# Side-chain replacements in a minibinder against bacteriohemerythrin

The target was bacteriohemerythrin: MALMTWKDAFKCGNPSVDHEHEVLINLINEMHGKAGADCSPDGAEDVIKQYLGEIHALIEAHFALEEKIMRGIGFKGYAAHKEDHEKLLDEIRDIMESVTEDSWEDYEKDLAKSMSRWFGVHFATYDRDFHSAHSG

The starting binder was: QTPRELFIEFLRRRADIAENGDDPEEVEREYRRAIDDFERRVAGDPSASTRRRLRDLKRFARRFLRLLQ

In silico complex, binder last:
Amino acid sequence: MALMTWKDAFKCGNPSVDHEHEVLINLINEMHGKAGADCSPDGAEDVIKQYLGEIHALIEAHFALEEKIMRGIGFKGYAAHKEDHEKLLDEIRDIMESVTEDSWEDYEKDLAKSMSRWFGVHFATYDRDFHSAHSG
Amino acid sequence: QTPRELFIEFLRRRADIAENGDDPEEVEREYRRAIDDFERRVAGDPSASTRRRLRDLKRFARRFLRLLQ
């Protein structure tokens, strides 16, 4: 069962941005499936931490590119977006640090909440002003 | 290093290049070098997950390089 389902509603209309968002969701769902497979609790903790590290790196690289574009065009919303980008990255790091042998199952709720907040809020603020105006 | 660890390393280099690069030509060279380095270092791994990461890397690179123009 998937932790997050890719939907047409998540598409912003920029194929490259949409691709990076889809890769992120697929990676989250792959982690969820692997953690539920034939892993011991110790193995599950390690698997989850490895995936969260990749997820964090992917988000960081995605945000750095968005921020570079925002700076280059003088996007007025840059400071607020950067602050929220840093907040999400901090939330993911905190989840990674909270994963232990006894608490690895709790990460799903926190991750789903953080990612849903980001997709729900940022898509509502981005579609009009940034991603649809900057194809590529 | 595993293909995942190498891919994480690549993503971190992409972030650093985006954050710190000033000269478009040098940024492009650094980014192409990072791509080539990743491809070379995973060349011996035929796994489906490595092939998937290579496809993703190439799409990411195309976006990044186009936006530097």

All structures and outcomes were computed rather than measured, so each statement about binding is a prediction drawn from a modelled interface.

## Trial 1: F7R

Following F7R, the complex showed greatly impaired predicted binding. F7, in binder helix 1, had rested against target E54, and with arginine no reliable binding arrangement emerged. Although arginine can pair with glutamate, this site may need an uncharged side chain. The starting design was kept.

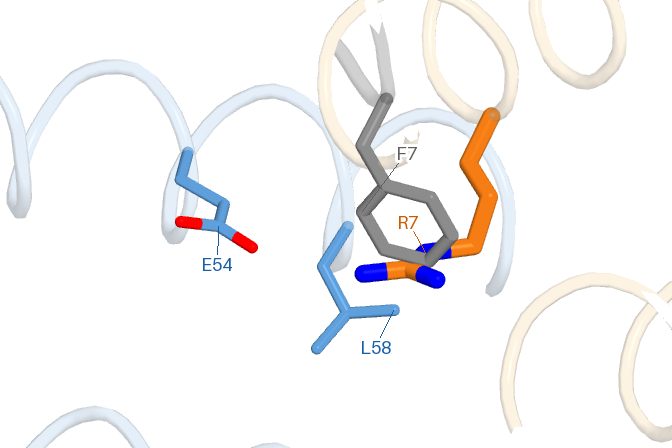
Close-up of F7R laid onto the earlier design's pose, with the old side chain gray, the new one orange and target E54 and L58 blue. Only one of the repeated predictions is pictured each time, with dashes for its possible hydrogen bonds; the discussion ignores those that don't recur across predictions.

## Trial 2: A18H

The A18H variant was predicted to lose affinity and was dropped. In helix 1, A18 had touched target A64 while its backbone hydrogen-bonded to target K68 and R71. Histidine instead bonded to the backbone of target A61 and lay against A64 and L65. Nearby binder residues took over the links to K68 and R71, suggesting that the ring forced an unfavorable local adjustment.

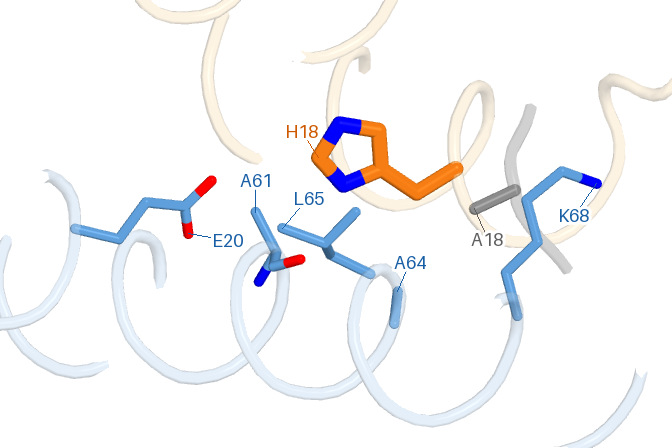
Close-up of A18H with target A61, A64, L65 and K68.

## Trial 3: L11S

With L11S, the complex was expected to form less readily. Binder L11 had reached from helix 1 across a nonpolar patch formed by target A57, L58 and A61, whereas serine reached only A57. The short, polar side chain probably left this patch poorly covered, and leucine was retained.

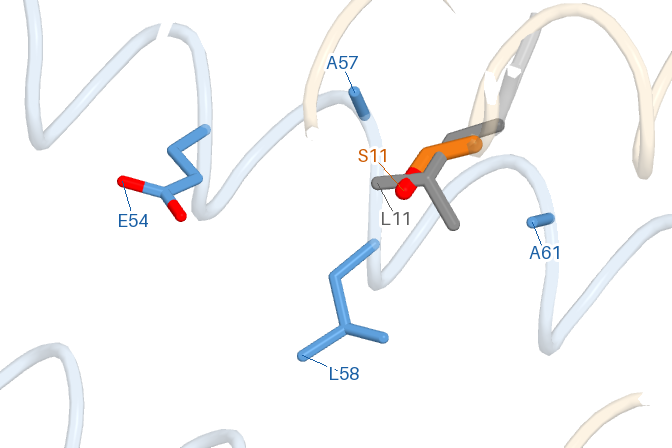
Close-up of L11S with target E54, A57, L58 and A61.

## Trial 4: A15P

A15P appeared to hurt modelled binding severely and was discarded. Binder A15 had sat against target E60 and A61, but the variant could not be placed on the target with confidence. Proline cannot donate a backbone hydrogen bond and may have distorted this closely fitted part of helix 1.

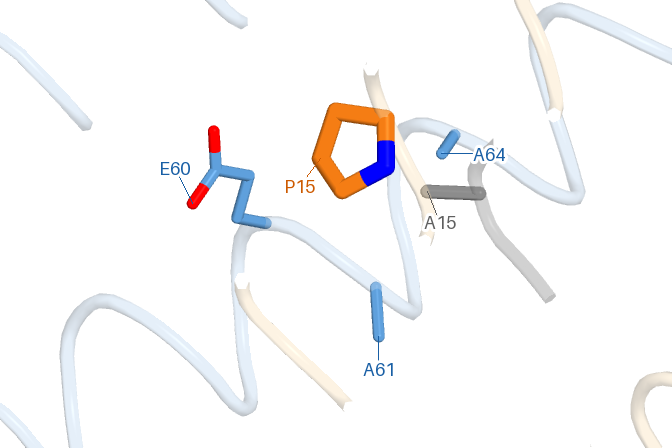
Close-up of A15P with target E60, A61 and A64.

## Trial 5: R4Y/I8Y/L11F

R4Y/I8Y/L11F was predicted to bind far more loosely than the best design so far. Binder Y4 still touched target E54 but lacked arginine's salt bridge to it and hydrogen bonds to target Q50 and Y51. The binder shifted: position 8 moved from target G53 and E54 onto A57, L58 and A61, while F11 only grazed A61. Binder R14 also lost its salt bridge to target E20. The rings may together have crowded helix 1, and none was kept.

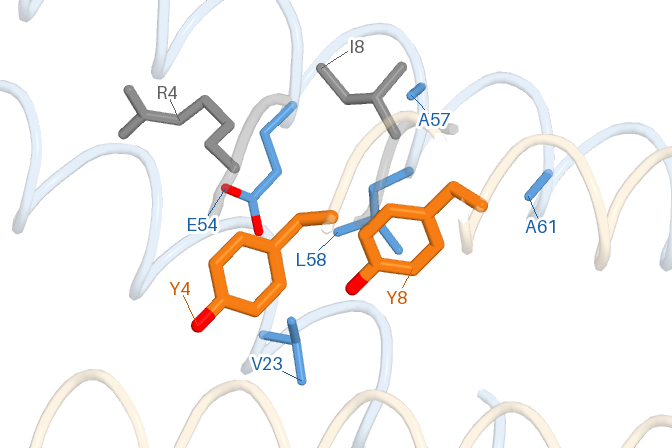
Close-up of I8Y and R4Y, with the old binder laid onto the new pose, showing target E54, A57, L58 and A61.

## Trial 6: I8M/F60T/L67M

Against the best design so far, I8M/F60T/L67M was predicted to give a poorer binder. Binder M8 preserved the contacts with target G53 and E54. In helix 3, however, F60 had covered target H19, E20, V23 and L58, and threonine only brushed H19 and E20. Binder position 67 left target L65 and I69 for a marginal contact with N14. Reduced packing along helix 3 was a plausible cause, though no replacement was isolated. The set was dropped.

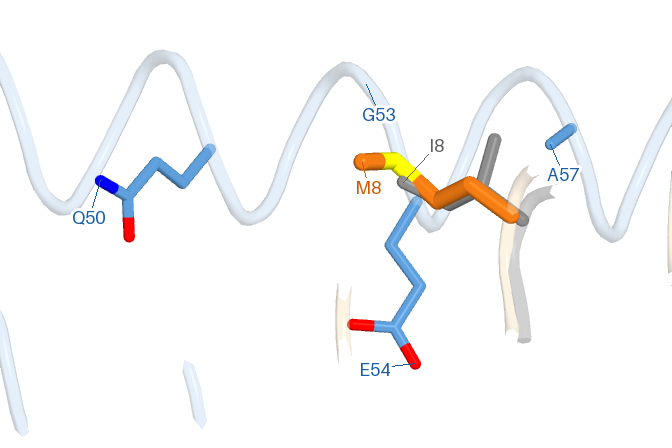
Close-up of I8M with target Q50, G53, E54 and A57.

## Trial 7: R53Y

Following R53Y, computed binding was greatly impaired. R53, in binder helix 3, had formed a salt bridge with target E54, and the tyrosine variant had no dependable placement. A rigid aromatic ring may fit poorly here, quite apart from the lost charge. The starting design remained the best design so far.

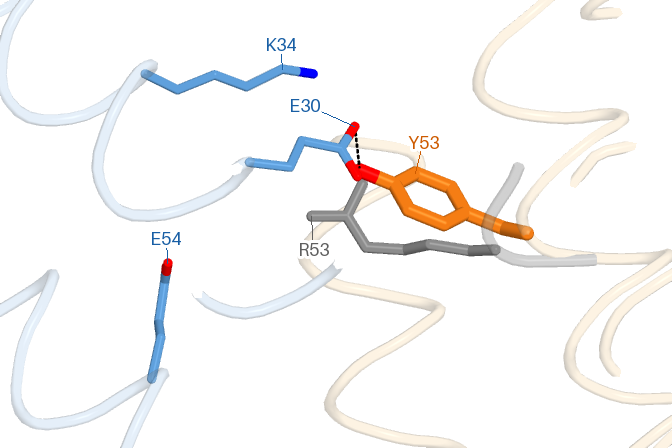
Close-up of R53Y with target E30, K34 and E54.

## Trial 8: E19R

The E19R variant was predicted to gain affinity. E19, in binder helix 1, had touched target A64 but held its negative charge close to target E60. Arginine lay against E60 and formed a salt bridge with it, so the gain probably came from turning repulsion into attraction. E19R was carried forward.

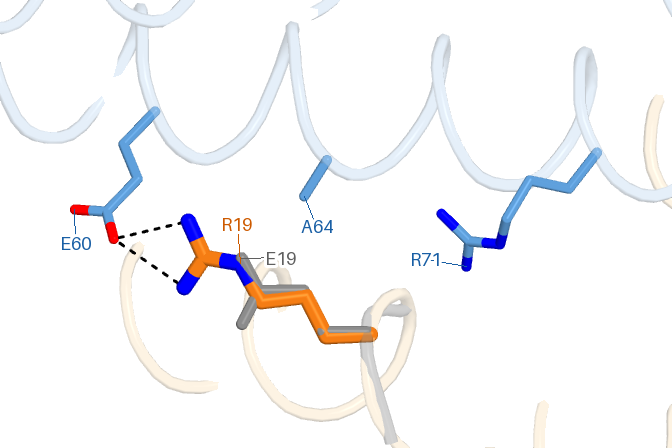
Close-up of E19R with target E60, A64 and R71.

## Trial 9: R4L/D56Y/F60A

With R4L/D56Y/F60A, the complex was expected to form far less readily than with E19R alone. Binder R4 had engaged target Q50, Y51 and E54, binder D56 had hydrogen-bonded to target H19, and binder F60 had touched target E20. No trustworthy arrangement remained, possibly because both contacting helices were disturbed at once. The set was rejected.

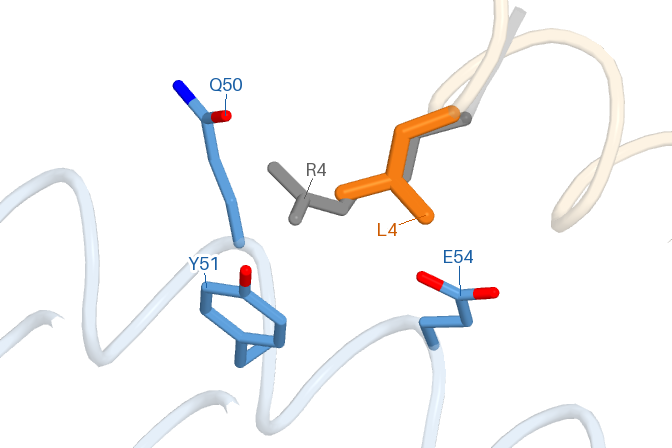
Close-up of R4L laid onto the earlier design's pose, with target Q50, Y51 and E54.

## Trial 10: L11A/R53F/D56K

L11A/R53F/D56K appeared to hurt predicted binding and was not kept. Like serine before it, alanine at binder position 11 reached target A57 but not L58 or A61. Binder F53 made no lasting contact, while K56 gave up aspartate's bond to target H19 and took over the salt bridge to target E54. That new pairing apparently could not offset the combined losses.

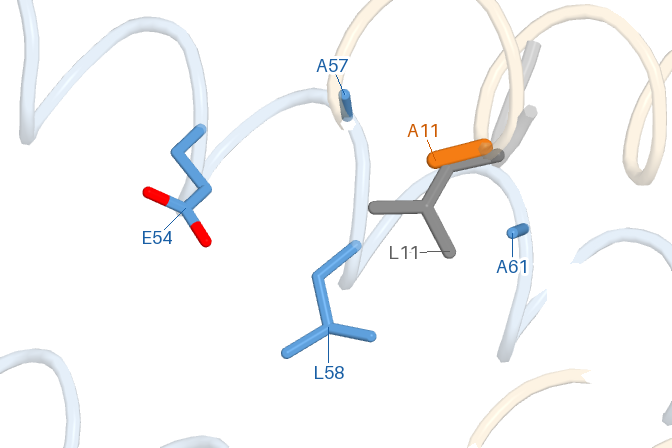
Close-up of L11A with target E54, A57, L58 and A61.

## Trial 11: F7L/R14P/A18D

In predicted binding, F7L/R14P/A18D was about level with the best design so far, and it was not adopted. Binder L7 maintained the contact with target E54. Binder P14 lost arginine's salt bridge to target E20 and hydrogen bond to the A61 backbone, only skimming A64 and L65. Binder D18 exchanged contact with target A64 for a salt bridge to R71. Gains and losses may have balanced, helped by new links from helix 3 to target E30 and P15.

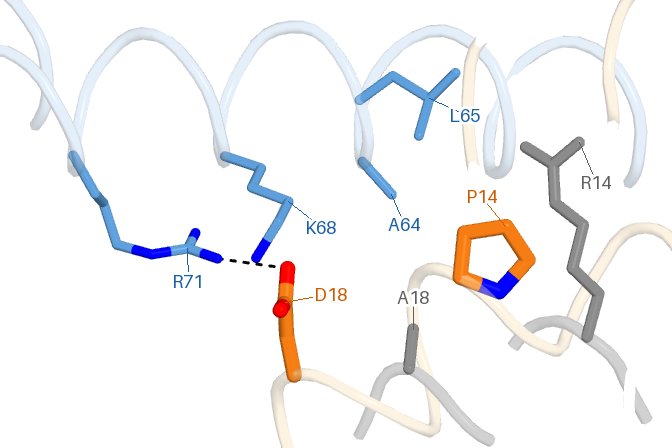
Close-up of A18D and R14P, with the old binder laid onto the new pose, showing target A64, L65, K68 and R71.

## Trial 12: L57Y

Against the best design so far, L57Y was predicted to give a better binder. L57, in helix 3, had made no consistent contact with the target. Tyrosine lay against target E54 and L58 and hydrogen-bonded to E54, its long ring and hydroxyl apparently suiting this boundary between nonpolar and acidic surface. Binder R53, F60 and F64 also gained contacts with target E30, H62 and K68, respectively. L57Y was carried forward with E19R.

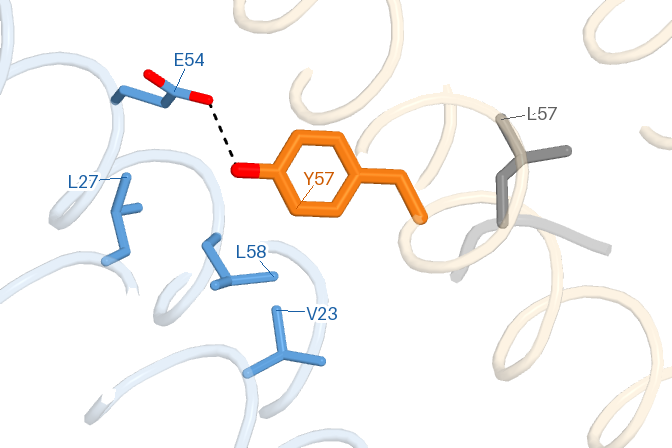
Close-up of L57Y with target V23, L27, E54 and L58.

## Trial 13: F7Y/L11R/D56N

Following F7Y/L11R/D56N, modelled binding fell sharply, and the set was discarded. Binder F7 had contacted target E54, binder L11 the nonpolar patch around target L58, and binder D56 target H19 and V23. The variant could not be positioned reliably. Placing a charge on the nonpolar patch was a plausible cause, but its effect could not be separated from the others.

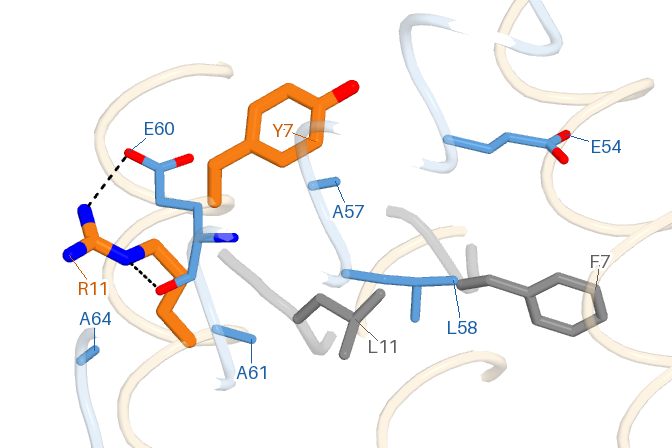
Close-up of L11R and F7Y with target E54, A57, L58, E60 and A61.

## Trial 14: F64V

The F64V variant was predicted to keep about the same affinity. F64, in binder helix 3, had spanned target L65, K68 and I69, whereas valine met only L65. Small gains elsewhere, including packing against target H19, may have compensated. The ring seemed dispensable, but F64 stayed.

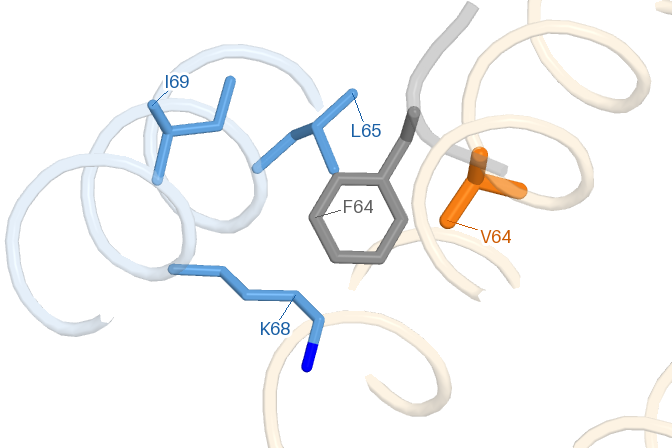
Close-up of F64V with target L65, K68 and I69.

## Trial 15: R53L/Y57Q/R63L

With R53L/Y57Q/R63L, the complex was expected to form about as readily as before. Binder position 53 lost its salt bridges to target E30 and E54, and Q57 lost tyrosine's hold on E54, only grazing target E20 and L58. Binder L63, however, spread over target P15, S16 and H19, where arginine had met only S16, and binder R4 gained a salt bridge to target E30. These effects may have cancelled, and the set was not adopted.

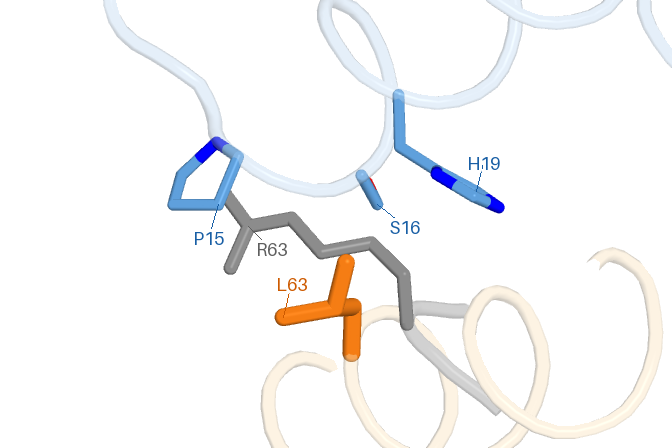
Close-up of R63L, with the old binder laid onto the new pose, showing target P15, S16 and H19.

## Trial 16: F7E

F7E appeared to hurt computed binding severely. Glutamate still touched target E54, as phenylalanine had, but brought a like charge next to it. Binder Y57 also lost its hydrogen bond to E54 and its contact with target L58. Together with F7R, this suggested that position 7 tolerates neither charge, and F7 was retained.

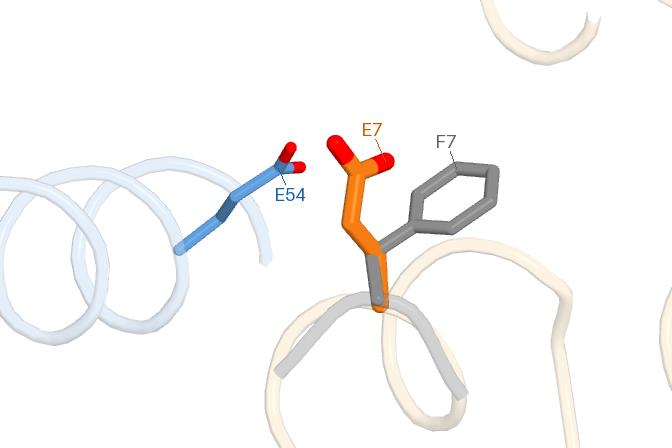
Close-up of F7E with target E54.

## Trial 17: D56S

D56S was predicted to bind more loosely than the best design so far. D56, in binder helix 3, had hydrogen-bonded to target H19 and rested against V23, while serine scarcely reached either. It was probably too short to fill the site, and aspartate was kept.

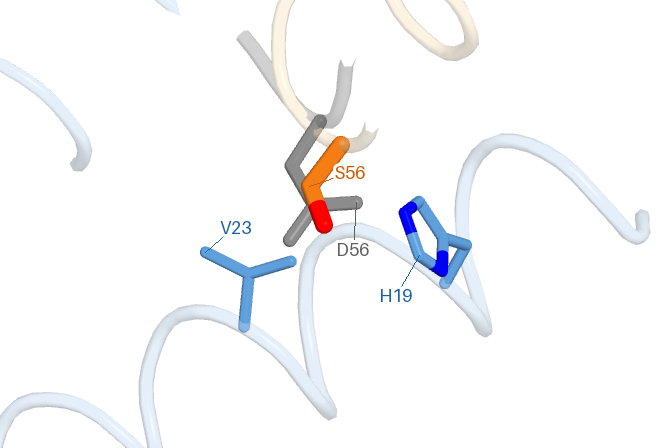
Close-up of D56S with target H19 and V23.

## Trial 18: D36A/S49E/L67E

Against the best design so far, D36A/S49E/L67E was predicted to give a better binder. Position 36, in binder helix 2, had no stable target contact before or after. In helix 3, S49 had only brushed target E30, whereas glutamate formed a salt bridge with target K34 despite lying near the like charge of E30. Binder E67 kept leucine's contact with target I69 and added L65. The new salt bridge may have helped, but no single replacement could be credited. All three were carried forward.

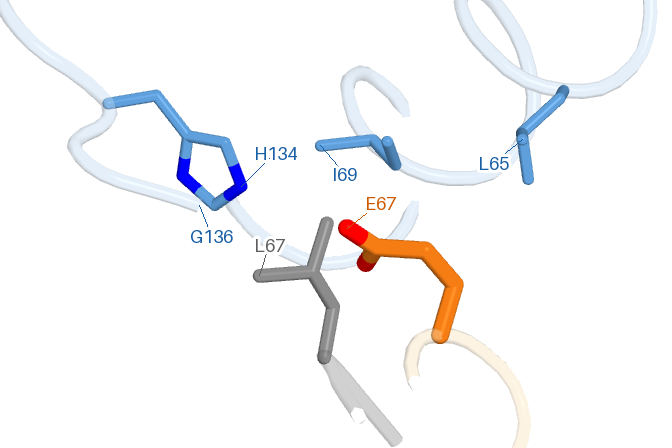
Close-up of L67E with target L65, I69, H134 and G136.

## Trial 19: R59T

Following R59T, predicted binding was essentially unchanged. Threonine, in binder helix 3, still lay against target H19 but lacked arginine's hydrogen bond to it, suggesting that this bond contributed little. R59 was retained.

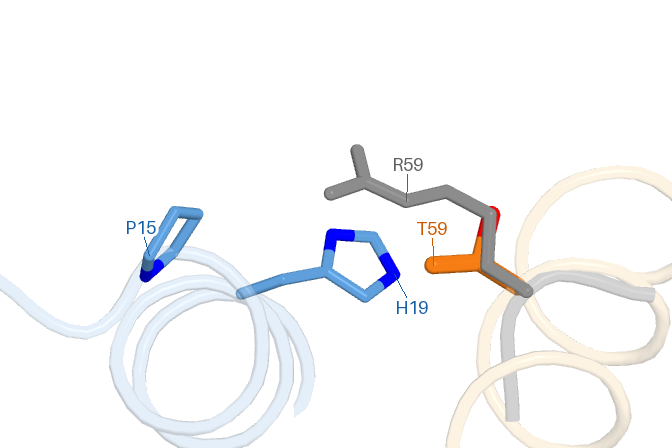
Close-up of R59T with target P15 and H19.

## Final design: E19R/D36A/S49E/L57Y/L67E

The best design overall came from trial 18. It had a confidently modelled interface and was predicted to bind far better than the starting design.

Its sequence was: QTPRELFIEFLRRRADIARNGDDPEEVEREYRRAIADFERRVAGDPSAETRRRLRDYKRFARRFLRELQ

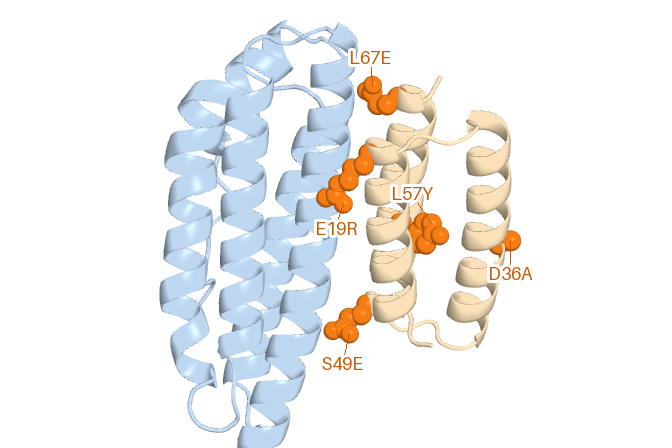
The whole final complex, with the target pale blue, the binder pale orange and the side chains that differ from the start shown as orange spheres.

## What the predictions favored

Binder helices 1 and 3 carried the interface, and the predictions favored a nonpolar center. Leucine at binder position 11 covered target A57, L58 and A61, and every variant replacing it fared worse. Binder position 7 suited phenylalanine, with leucine tolerated in one combination. Tyrosine at 57 added both packing and a hydrogen bond at target E54, and aspartate at 56 was preferred to serine near target H19 and V23. Binder F60 also appeared worth keeping, although it was only replaced alongside other residues.

Around this center, the predictions favored charges complementary to the largely acidic target surface. In the final model, binder R4 and R53 paired with target E54, binder R12 and R19 with target E60, binder R14 and R63 with target E20, and binder R52 with target E30. Binder E49 supplied the reverse pairing with target K34. Not every link was essential, since R14 and R53 could each be lost in a combination that gained contacts elsewhere, and binder positions 59 and 64 accepted smaller side chains.

The predictions disfavored either charge at binder position 7, a small side chain at 11, proline at 15, histidine at 18, an acid at 19 facing target E60, and an aromatic ring at 53. They also argued against placing rings at 4, 8 and 11 together.